# Mutating a minibinder against MraZ

The target is the transcriptional regulator MraZ from Rhodospirillaceae: MGLFLSTFTNKVDSKGRVSVPATFRAALKQQDFQGVILFRSYTDPCIEGCGMDYLERLSEGLESLPTFSSDLDEFTQLVFASSVQVPYDQTGRIVLPRDLMEHAGITDQAAFVGKARTFQIWEPAAQKRKMEQLLDRARQAPPKGPVLPPRGGRAGEAGS

The starting binder is a 65-residue miniprotein: SPPSWYYSDLFRLFLAFLQNRQRRRGRRSRADVDAALTFVDSLEAAGLDRREARRQRRRVRRELS

Computed backbone of the complex, before any changes:
């Protein structure tokens, strides 16, 4: 499984057709399915994207777990029942599902954002605002770094 | 068996699902925290790295409670 790197912005035509970046398609060459798996993001106004092999491995991980709550059942249904297989056409374009375009606010441009093992598809201005928001938060109140394990001496905020 | 990072990604998606539900309902729930911690325990038993499991438990308590 290859990696999804960089950000590419492509036009979306009136039918919702958009080119998948060539390097993203190259990252997917190991799978048998010629296309992408798309589902709505629950944290951001964007579309989540991945390969079929990634989704299959998530399924294997879930199958190895006991079913112990209705939350896990509902989550499993959302991951698999709402995911859409979207094939490439001959030129490497996909047709974005209308409900996903509406969720992401995509009309005539889409930004493909690599996230290593997965990618996202954004409306370009929304992606820019998200990035500016993240940079602003980091500047004003930087996130806490990893907590080092205590060594048994008098470490500052080391917990037990 | 899947590498440990697949379990981390799976948990990230589950956490996102719970956070979205809290936002839609407009309230926090102890049951969400409990479900997430139980899921981390199950993932650790299945192969999630112990350090990563501890990190995710801290994240759950910080972000869902």
């Amino acid at each position: 499984m290859g990696l999804f790197l960089s950000t590419f912005t492509n036009k979306v035509d009136s039918k919702g057709r958009v080119s998948v970046p060539a390097t993203f398609r190259a990252a997917l060459k190991q799978q048998d399915f010629q296309g992408v798996i798309l589902f709505r993001s629950y944290t951001d106004p964007c579309i989540e994207g991945c390969g079929m092999d990634y989704l299959e491995r998530l399924s294997e991980g879930l199958e190895s777990l006991p079913t112990f709550s209705s939350d896990l059942d509902e989550f499993t249904q959302l991951v698999f029942a709402s995911s859409v297989q979207v094939p490439y056409d001959q030129t490497g374009r996909i047709v974005l599902p209308r409900d996903l375009m509406e969720h992401a606010g995509i009309t005539d441009q889409a930004a493909f954002v690599g996230k290593a093992r997965t990618f996202q598809i954004w409306e370009p201005a929304a992606q820019k605002r998200k990035m500016e928001q993240l940079l602003d938060r980091a500047r004003q109140a930087p996130p806490k770094g990893p907590v080092l394990p205590p060594r048994g001496g008098r470490a500052g905020e080391a917990g037990s | 068996s899947p590498p440990s990072w697949y379990y981390s990604d799976l948990f990230r998606l589950f956490l996102a699902f719970l956070q979205n539900r809290q936002r839609r309902r407009g309230r926090r729930s102890r049951a969400d925290v409990d479900a997430a911690l139980t899921f981390v325990d199950s993932l650790e038993a299945a192969g999630l790295d112990r350090r990563e499991a501890r990190r995710q438990r801290r994240r759950v308590r910080r972000e869902l409670s």

The site is largely helical, with the target's Tyr54, Leu58, Leu62, Leu72, Phe75 and Leu78 offering hydrophobic surface among charged residues such as Arg40, Asp71, Glu74 and Arg117. Every structure and outcome here comes from computation, and none from an assay.

Each round mutates the best binder so far, the parent sequence. The starting binder has no reliable placement on the target.

## Round 1: Ala10, Glu14 and Asn21

With alanine in place of Leu10, glutamate in place of Phe14 and asparagine in place of Arg21, predicted binding deteriorates. Losing large hydrophobic side chains from the first helix could be costly, but neither version docks convincingly enough to tell.

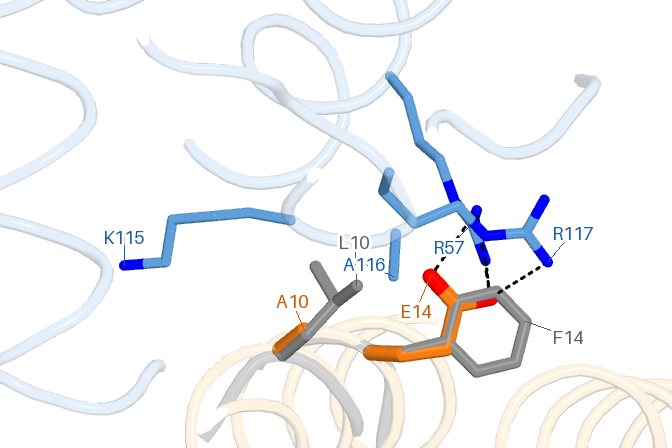
Ala10 and Glu14 near the target's Arg57 and Arg117, with the old binder overlaid on the new pose (old side chains gray, new orange, target blue). Each close-up shows one of several predicted models, with close polar atoms joined by dashes; the description keeps to bonds found in a majority of the models.

## Round 2: Glu12, Thr25 and Asp38

Swap in glutamate for Arg12, threonine for Arg25 and aspartate for Thr38, and the binder is predicted to bind much like its parent. Despite the substantial shift in charge, its placement stays uncertain.

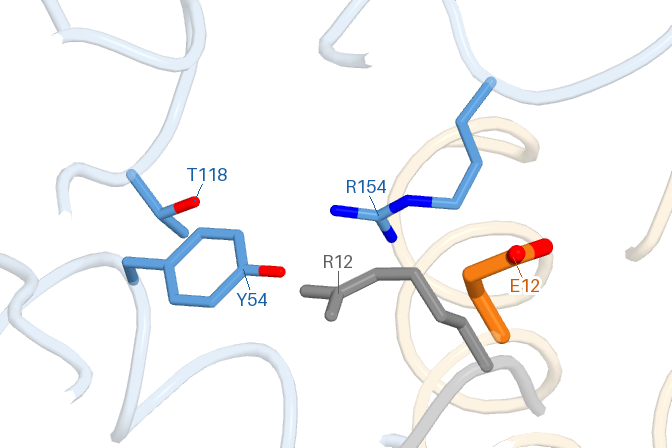
Glutamate replacing Arg12, with the target's Tyr54, Thr118 and Arg154.

## Round 3: Tyr17

The predicted affinity with tyrosine in place of Phe17 roughly equals the parent's. A pose does emerge, with the tyrosine lying against the target's Glu74, Phe75 and Leu78 and hydrogen-bonding to Glu74. Those contacts bring no clear gain, so Phe17 stays.

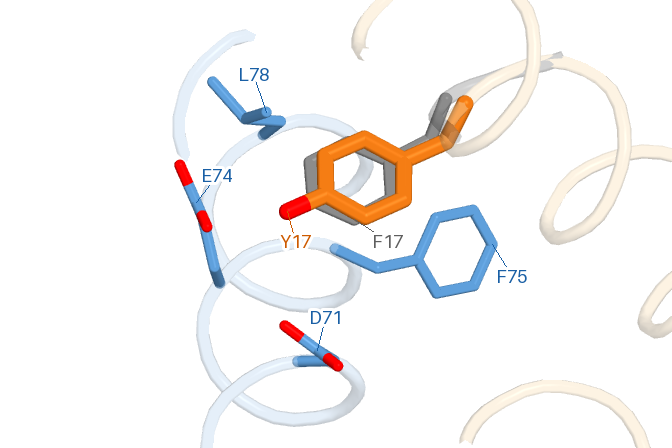
Tyrosine replacing Phe17, with the target's Glu74, Phe75 and Leu78.

## Round 4: Ser9 and Tyr39

Serine in place of Asp9 and tyrosine in place of Phe39 are predicted to make a poorer binder. One removes a charge and the other adds a hydroxyl, but without a trustworthy pose neither can be blamed.

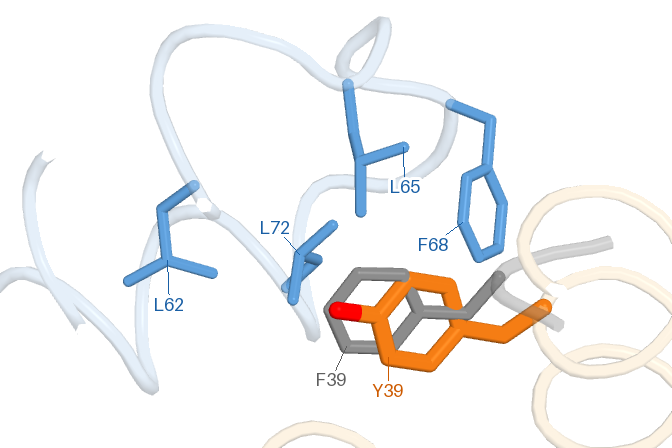
Tyrosine replacing the binder's Phe39, with the target's Leu62, Leu65 and Leu72.

## Round 5: Leu17, Arg20 and Tyr39

With leucine in place of Phe17, arginine in place of Asn20 and tyrosine in place of Phe39, the modelled interaction weakens. Tyr39 recurs from round 4, which makes it a suspect, though it is never tested alone and the docking remains unresolved.

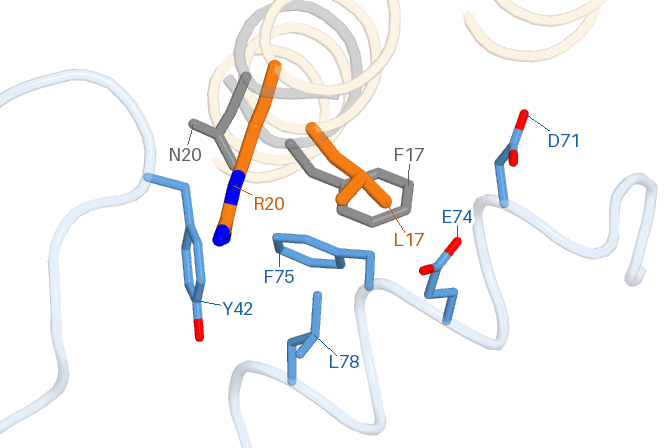
Leu17 and Arg20, with the target's Tyr42, Glu74, Phe75 and Leu78.

## Round 6: Val10, Phe13 and Ala42

Predicted binding with valine in place of Leu10, phenylalanine in place of Leu13 and alanine in place of Ser42 remains comparable. Positions 10 and 13 stay hydrophobic, but there are no dependable contacts to interpret. The starting sequence remains the parent.

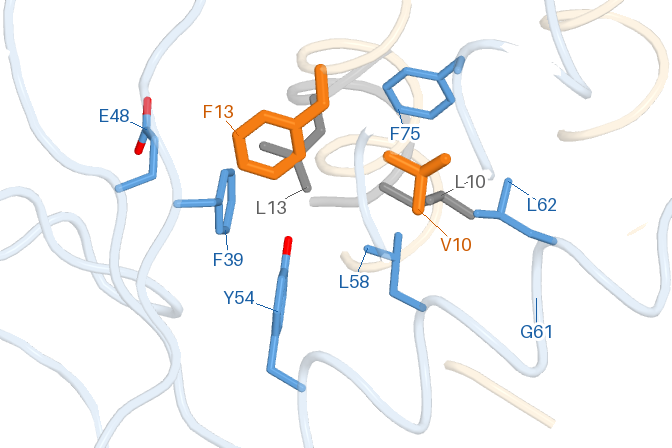
Val10 and Phe13, with the target's Tyr54, Leu58, Leu62 and Phe75.

## Round 7: Lys2

Put lysine in place of Pro2 and the binder ends up stronger in the prediction. The lysine, in the N-terminal loop, makes no lasting contact with the target, so contacts do not explain the gain. Lys2 is carried forward.

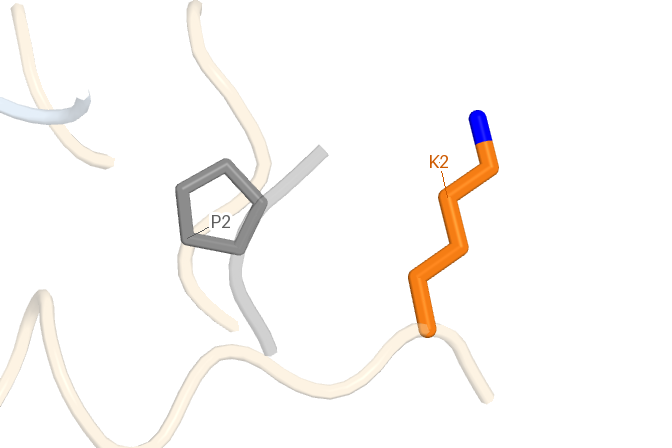
Lysine replacing Pro2, with the old binder overlaid on the new pose and no target residue close enough to draw.

## Round 8: Gln42

The predicted affinity with glutamine in place of Ser42 exceeds the parent's. On the binder's second helix, serine only grazes the target's Leu65 and Phe68, whereas the longer glutamine hydrogen-bonds to the backbone of the target's Thr67.

That bond plausibly outweighs the packing lost between the binder's Leu13 and the target's Phe39, and between the binder's Leu43 and the target's Leu65. Gln42 joins the parent sequence.

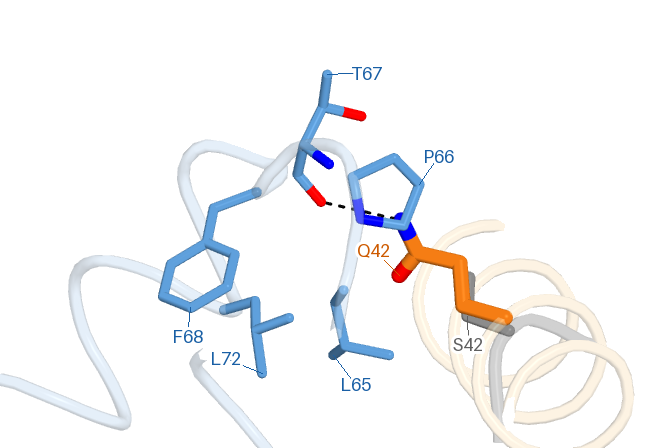
Glutamine replacing Ser42, with the target's Leu65, Thr67 and Phe68.

## Round 9: Met31

Methionine in place of Ala31 is predicted to leave binding essentially unchanged. Neither residue engages the target from this spot on the second helix, so the extra hydrophobic bulk apparently goes unused. Ala31 stays.

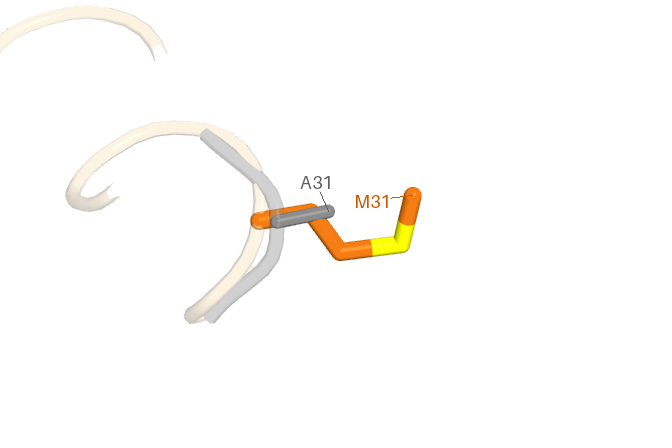
Methionine replacing Ala31, with no target residue close enough to draw.

## Round 10: Gly16 and Phe43

With glycine in place of Ala16 and phenylalanine in place of Leu43, the modelled interaction weakens. In the parent, Ala16 brushes the target's Tyr42 and Thr43, and Leu43 its Leu65. The variant has no reliable pose. Glycine can loosen a helix and phenylalanine can crowd a contact, but this round cannot separate them.

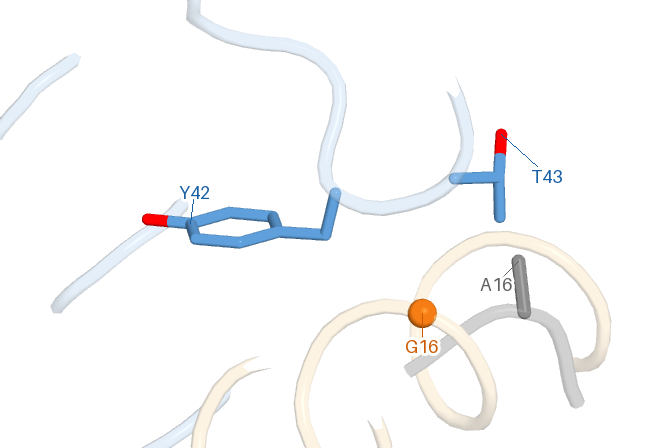
Glycine replacing Ala16, with the target's Tyr42 and Thr43.

## Round 11: Glu10

With glutamate in place of Leu10, predicted binding deteriorates sharply. The leucine nestles against the target's Leu58, Gly61 and Leu62, and with glutamate the binder loses its defined placement. The likely reason is the cost of burying a carboxylate against a nonpolar surface.

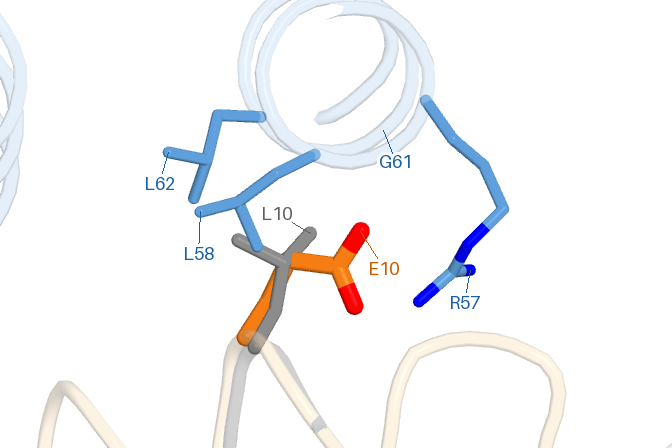
Glutamate replacing Leu10, with the target's Leu58, Gly61 and Leu62.

## Round 12: Val6, Asp20 and Lys28

Swap in valine for Tyr6, aspartate for Asn20 and lysine for Arg28, and the predicted binder is far stronger. Tyr6 rests on the target's Arg57, while the compact valine meets both Arg57 and Leu58. Asp20 keeps the asparagine's contact with the target's Tyr42, and loop position 28 remains uninvolved. The binder's Leu43 also regains the target's Leu65.

Closer hydrophobic packing may contribute, but no mutation can be credited alone. All three are carried forward.

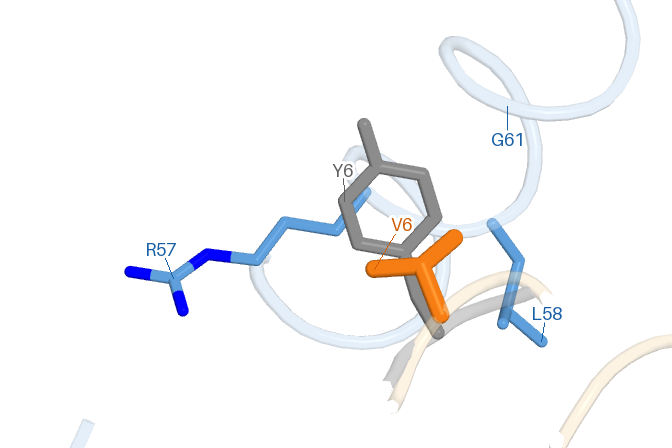
Valine replacing Tyr6, with the target's Arg57, Leu58 and Gly61.

## Round 13: Glu9, Tyr10 and Tyr62

The predicted affinity with glutamate in place of Asp9 and tyrosine in place of both Leu10 and Arg62 falls far below the parent's. Asp9 packs against and hydrogen-bonds to the target's Tyr54 and forms a salt bridge with its Arg117, Leu10 covers the nonpolar patch, and Arg62 has no steady partner.

The variant no longer docks convincingly. Larger side chains at positions 9 and 10 may disturb a snug fit, though their effects are not isolated.

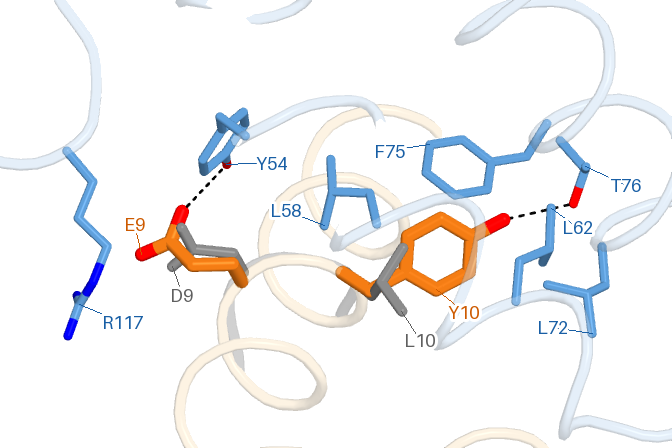
Glu9 and Tyr10, with the target's Tyr54, Leu58, Leu62 and Arg117.

## Round 14: Ala39

Alanine in place of Phe39 is predicted to make a poorer binder. The ring reaches from the second helix to the target's Leu65 and Leu72, and alanine loses both. The binder's Gln42 gains packing against the target's Thr67, apparently too little to compensate.

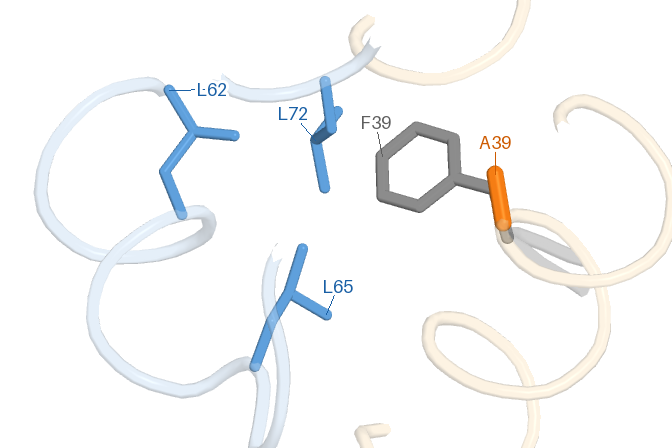
Alanine replacing the binder's Phe39, with the target's Leu62, Leu65 and Leu72.

## Round 15: Gly16

With glycine in place of Ala16, now on its own, the modelled interaction is preserved. Both residues merely skim the target's Tyr42 and Thr43, and Ala16 stays. This points toward Phe43 as the trouble in round 10, although that parent was different.

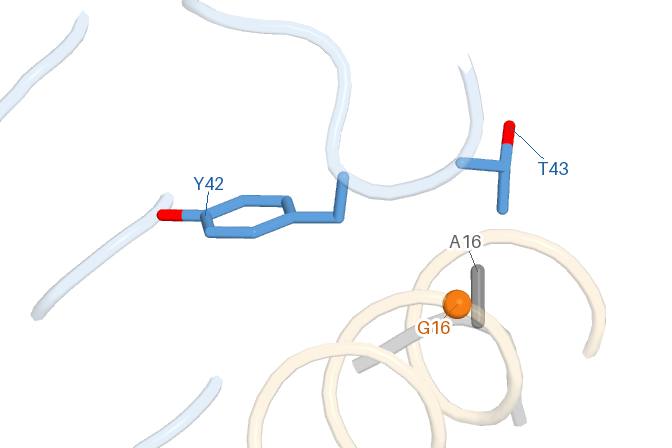
Glycine replacing Ala16, beside the target's Tyr42 and Thr43.

## Round 16: Ser16

Predicted binding with serine in place of Ala16 remains comparable. Serine makes the same glancing contact with the target's Tyr42 and Thr43, and its hydroxyl finds no partner there. The position seems tolerant of small residues, and the parent is unchanged.

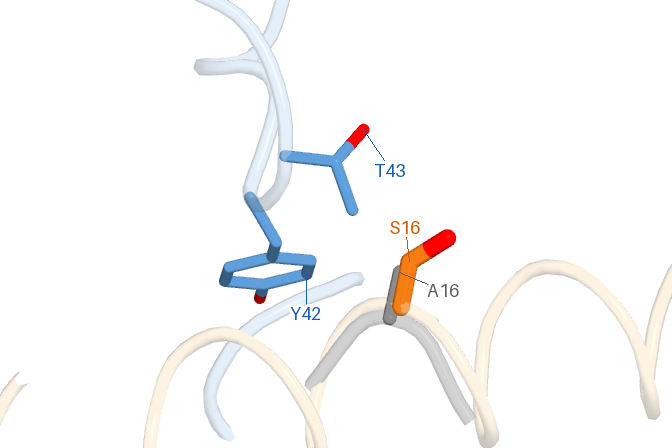
Serine replacing Ala16, beside the target's Tyr42 and Thr43.

## Round 17: Arg13 and Lys20

Put arginine in place of Leu13 and lysine in place of Asp20, and the binder ends up weaker in the prediction. Arg13 keeps leucine's contact with the target's Phe75 and adds packing against its Phe39, a salt bridge to its Glu48 and a hydrogen bond to its Tyr54. Lys20 still touches the target's Tyr42 but brings a positive charge close to its Arg40.

That repulsion, or the cost of partly burying arginine, may outweigh the new bonds. Extra contacts need not improve a design.

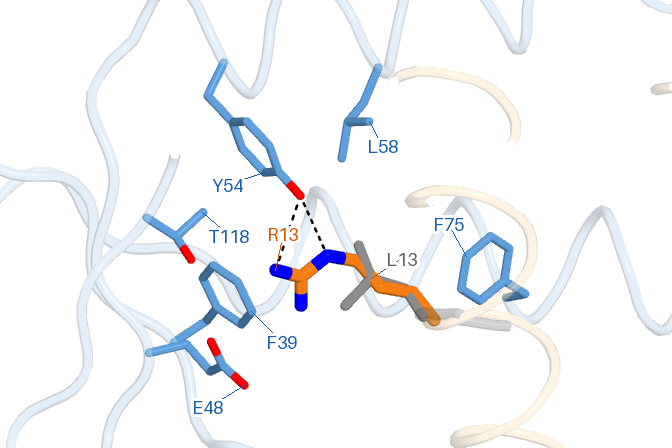
Arginine replacing Leu13, with the target's Phe39, Glu48, Tyr54 and Phe75.

## Round 18: Pro2 and Gly16

The predicted affinity with proline in place of Lys2 and glycine in place of Ala16 exceeds the parent's. Lysine only grazes the target's Glu60, whereas proline settles against its Glu60 and Gly61. Position 16 still skims the target's Tyr42 and Thr43.

Since glycine alone was neutral in this parent, proline probably drives the gain. This reverses round 7, so the preference at position 2 seems to depend on the rest of the binder. Both mutations are kept.

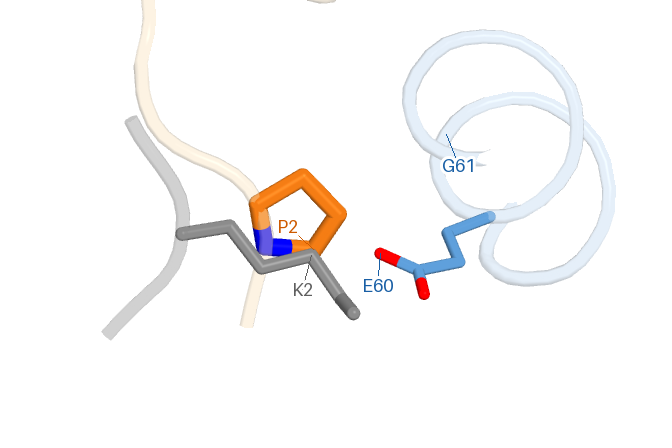
Proline replacing Lys2, with the target's Glu60 and Gly61.

## Round 19: Gln54

Glutamine in place of Arg54 is predicted to leave binding about the same. Neither side chain holds a contact with the target from the third helix, and Arg54 stays.

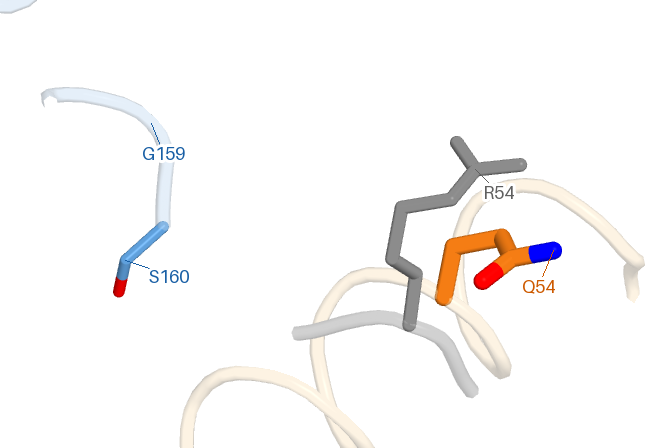
Glutamine replacing Arg54, with the target's Gly159 and Ser160.

## The final binder

The best design comes from round 18 and differs from the start by Val6, Gly16, Asp20, Lys28 and Gln42. It has a confident modelled interface and is predicted to bind far better than the start.

Its sequence is: SPPSWVYSDLFRLFLGFLQDRQRRRGRKSRADVDAALTFVDQLEAAGLDRREARRQRRRVRRELS

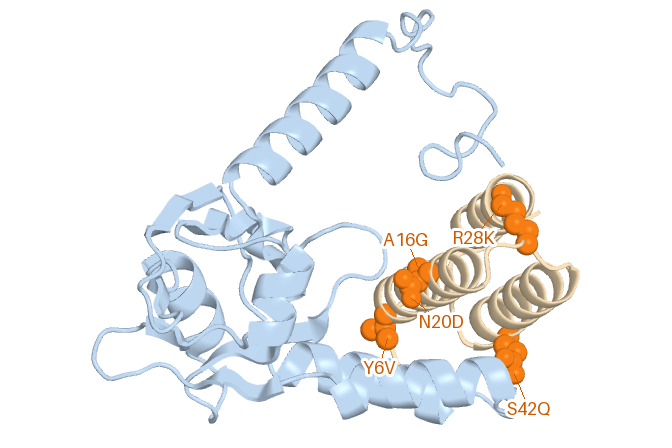
The final complex, with the target pale blue, the binder pale orange and side chains that differ from the start as orange spheres.

## What MraZ wants from a binder

The predictions favor a hydrophobic stripe along the binder's first helix. Val6 and Leu10 cover the target's Leu58 region, while Leu13, Phe14 and Phe17 surround its Phe75. Pro2, Trp5 and Tyr7 extend the contact at the N-terminal end. On the second helix, a large nonpolar residue at 39 and leucine at 43 meet the target's Leu65, and glutamine at 42 reaches its Thr67 backbone.

Around this core, the models favor complementary charges: the binder's Asp9 pairs with the target's Arg117, Asp20 with its Arg40, and Arg21 with its Asp71 and Glu74. These pairings are not tested individually.

The clearest things to avoid are a negative charge at binder position 10 and alanine at 39. Extra bulk at 9, 10 or 43 and positive charge at 13 or 20 also look risky, on evidence from combined mutations. The substitutions tried alone at 16, 31 and 54 make little predicted difference.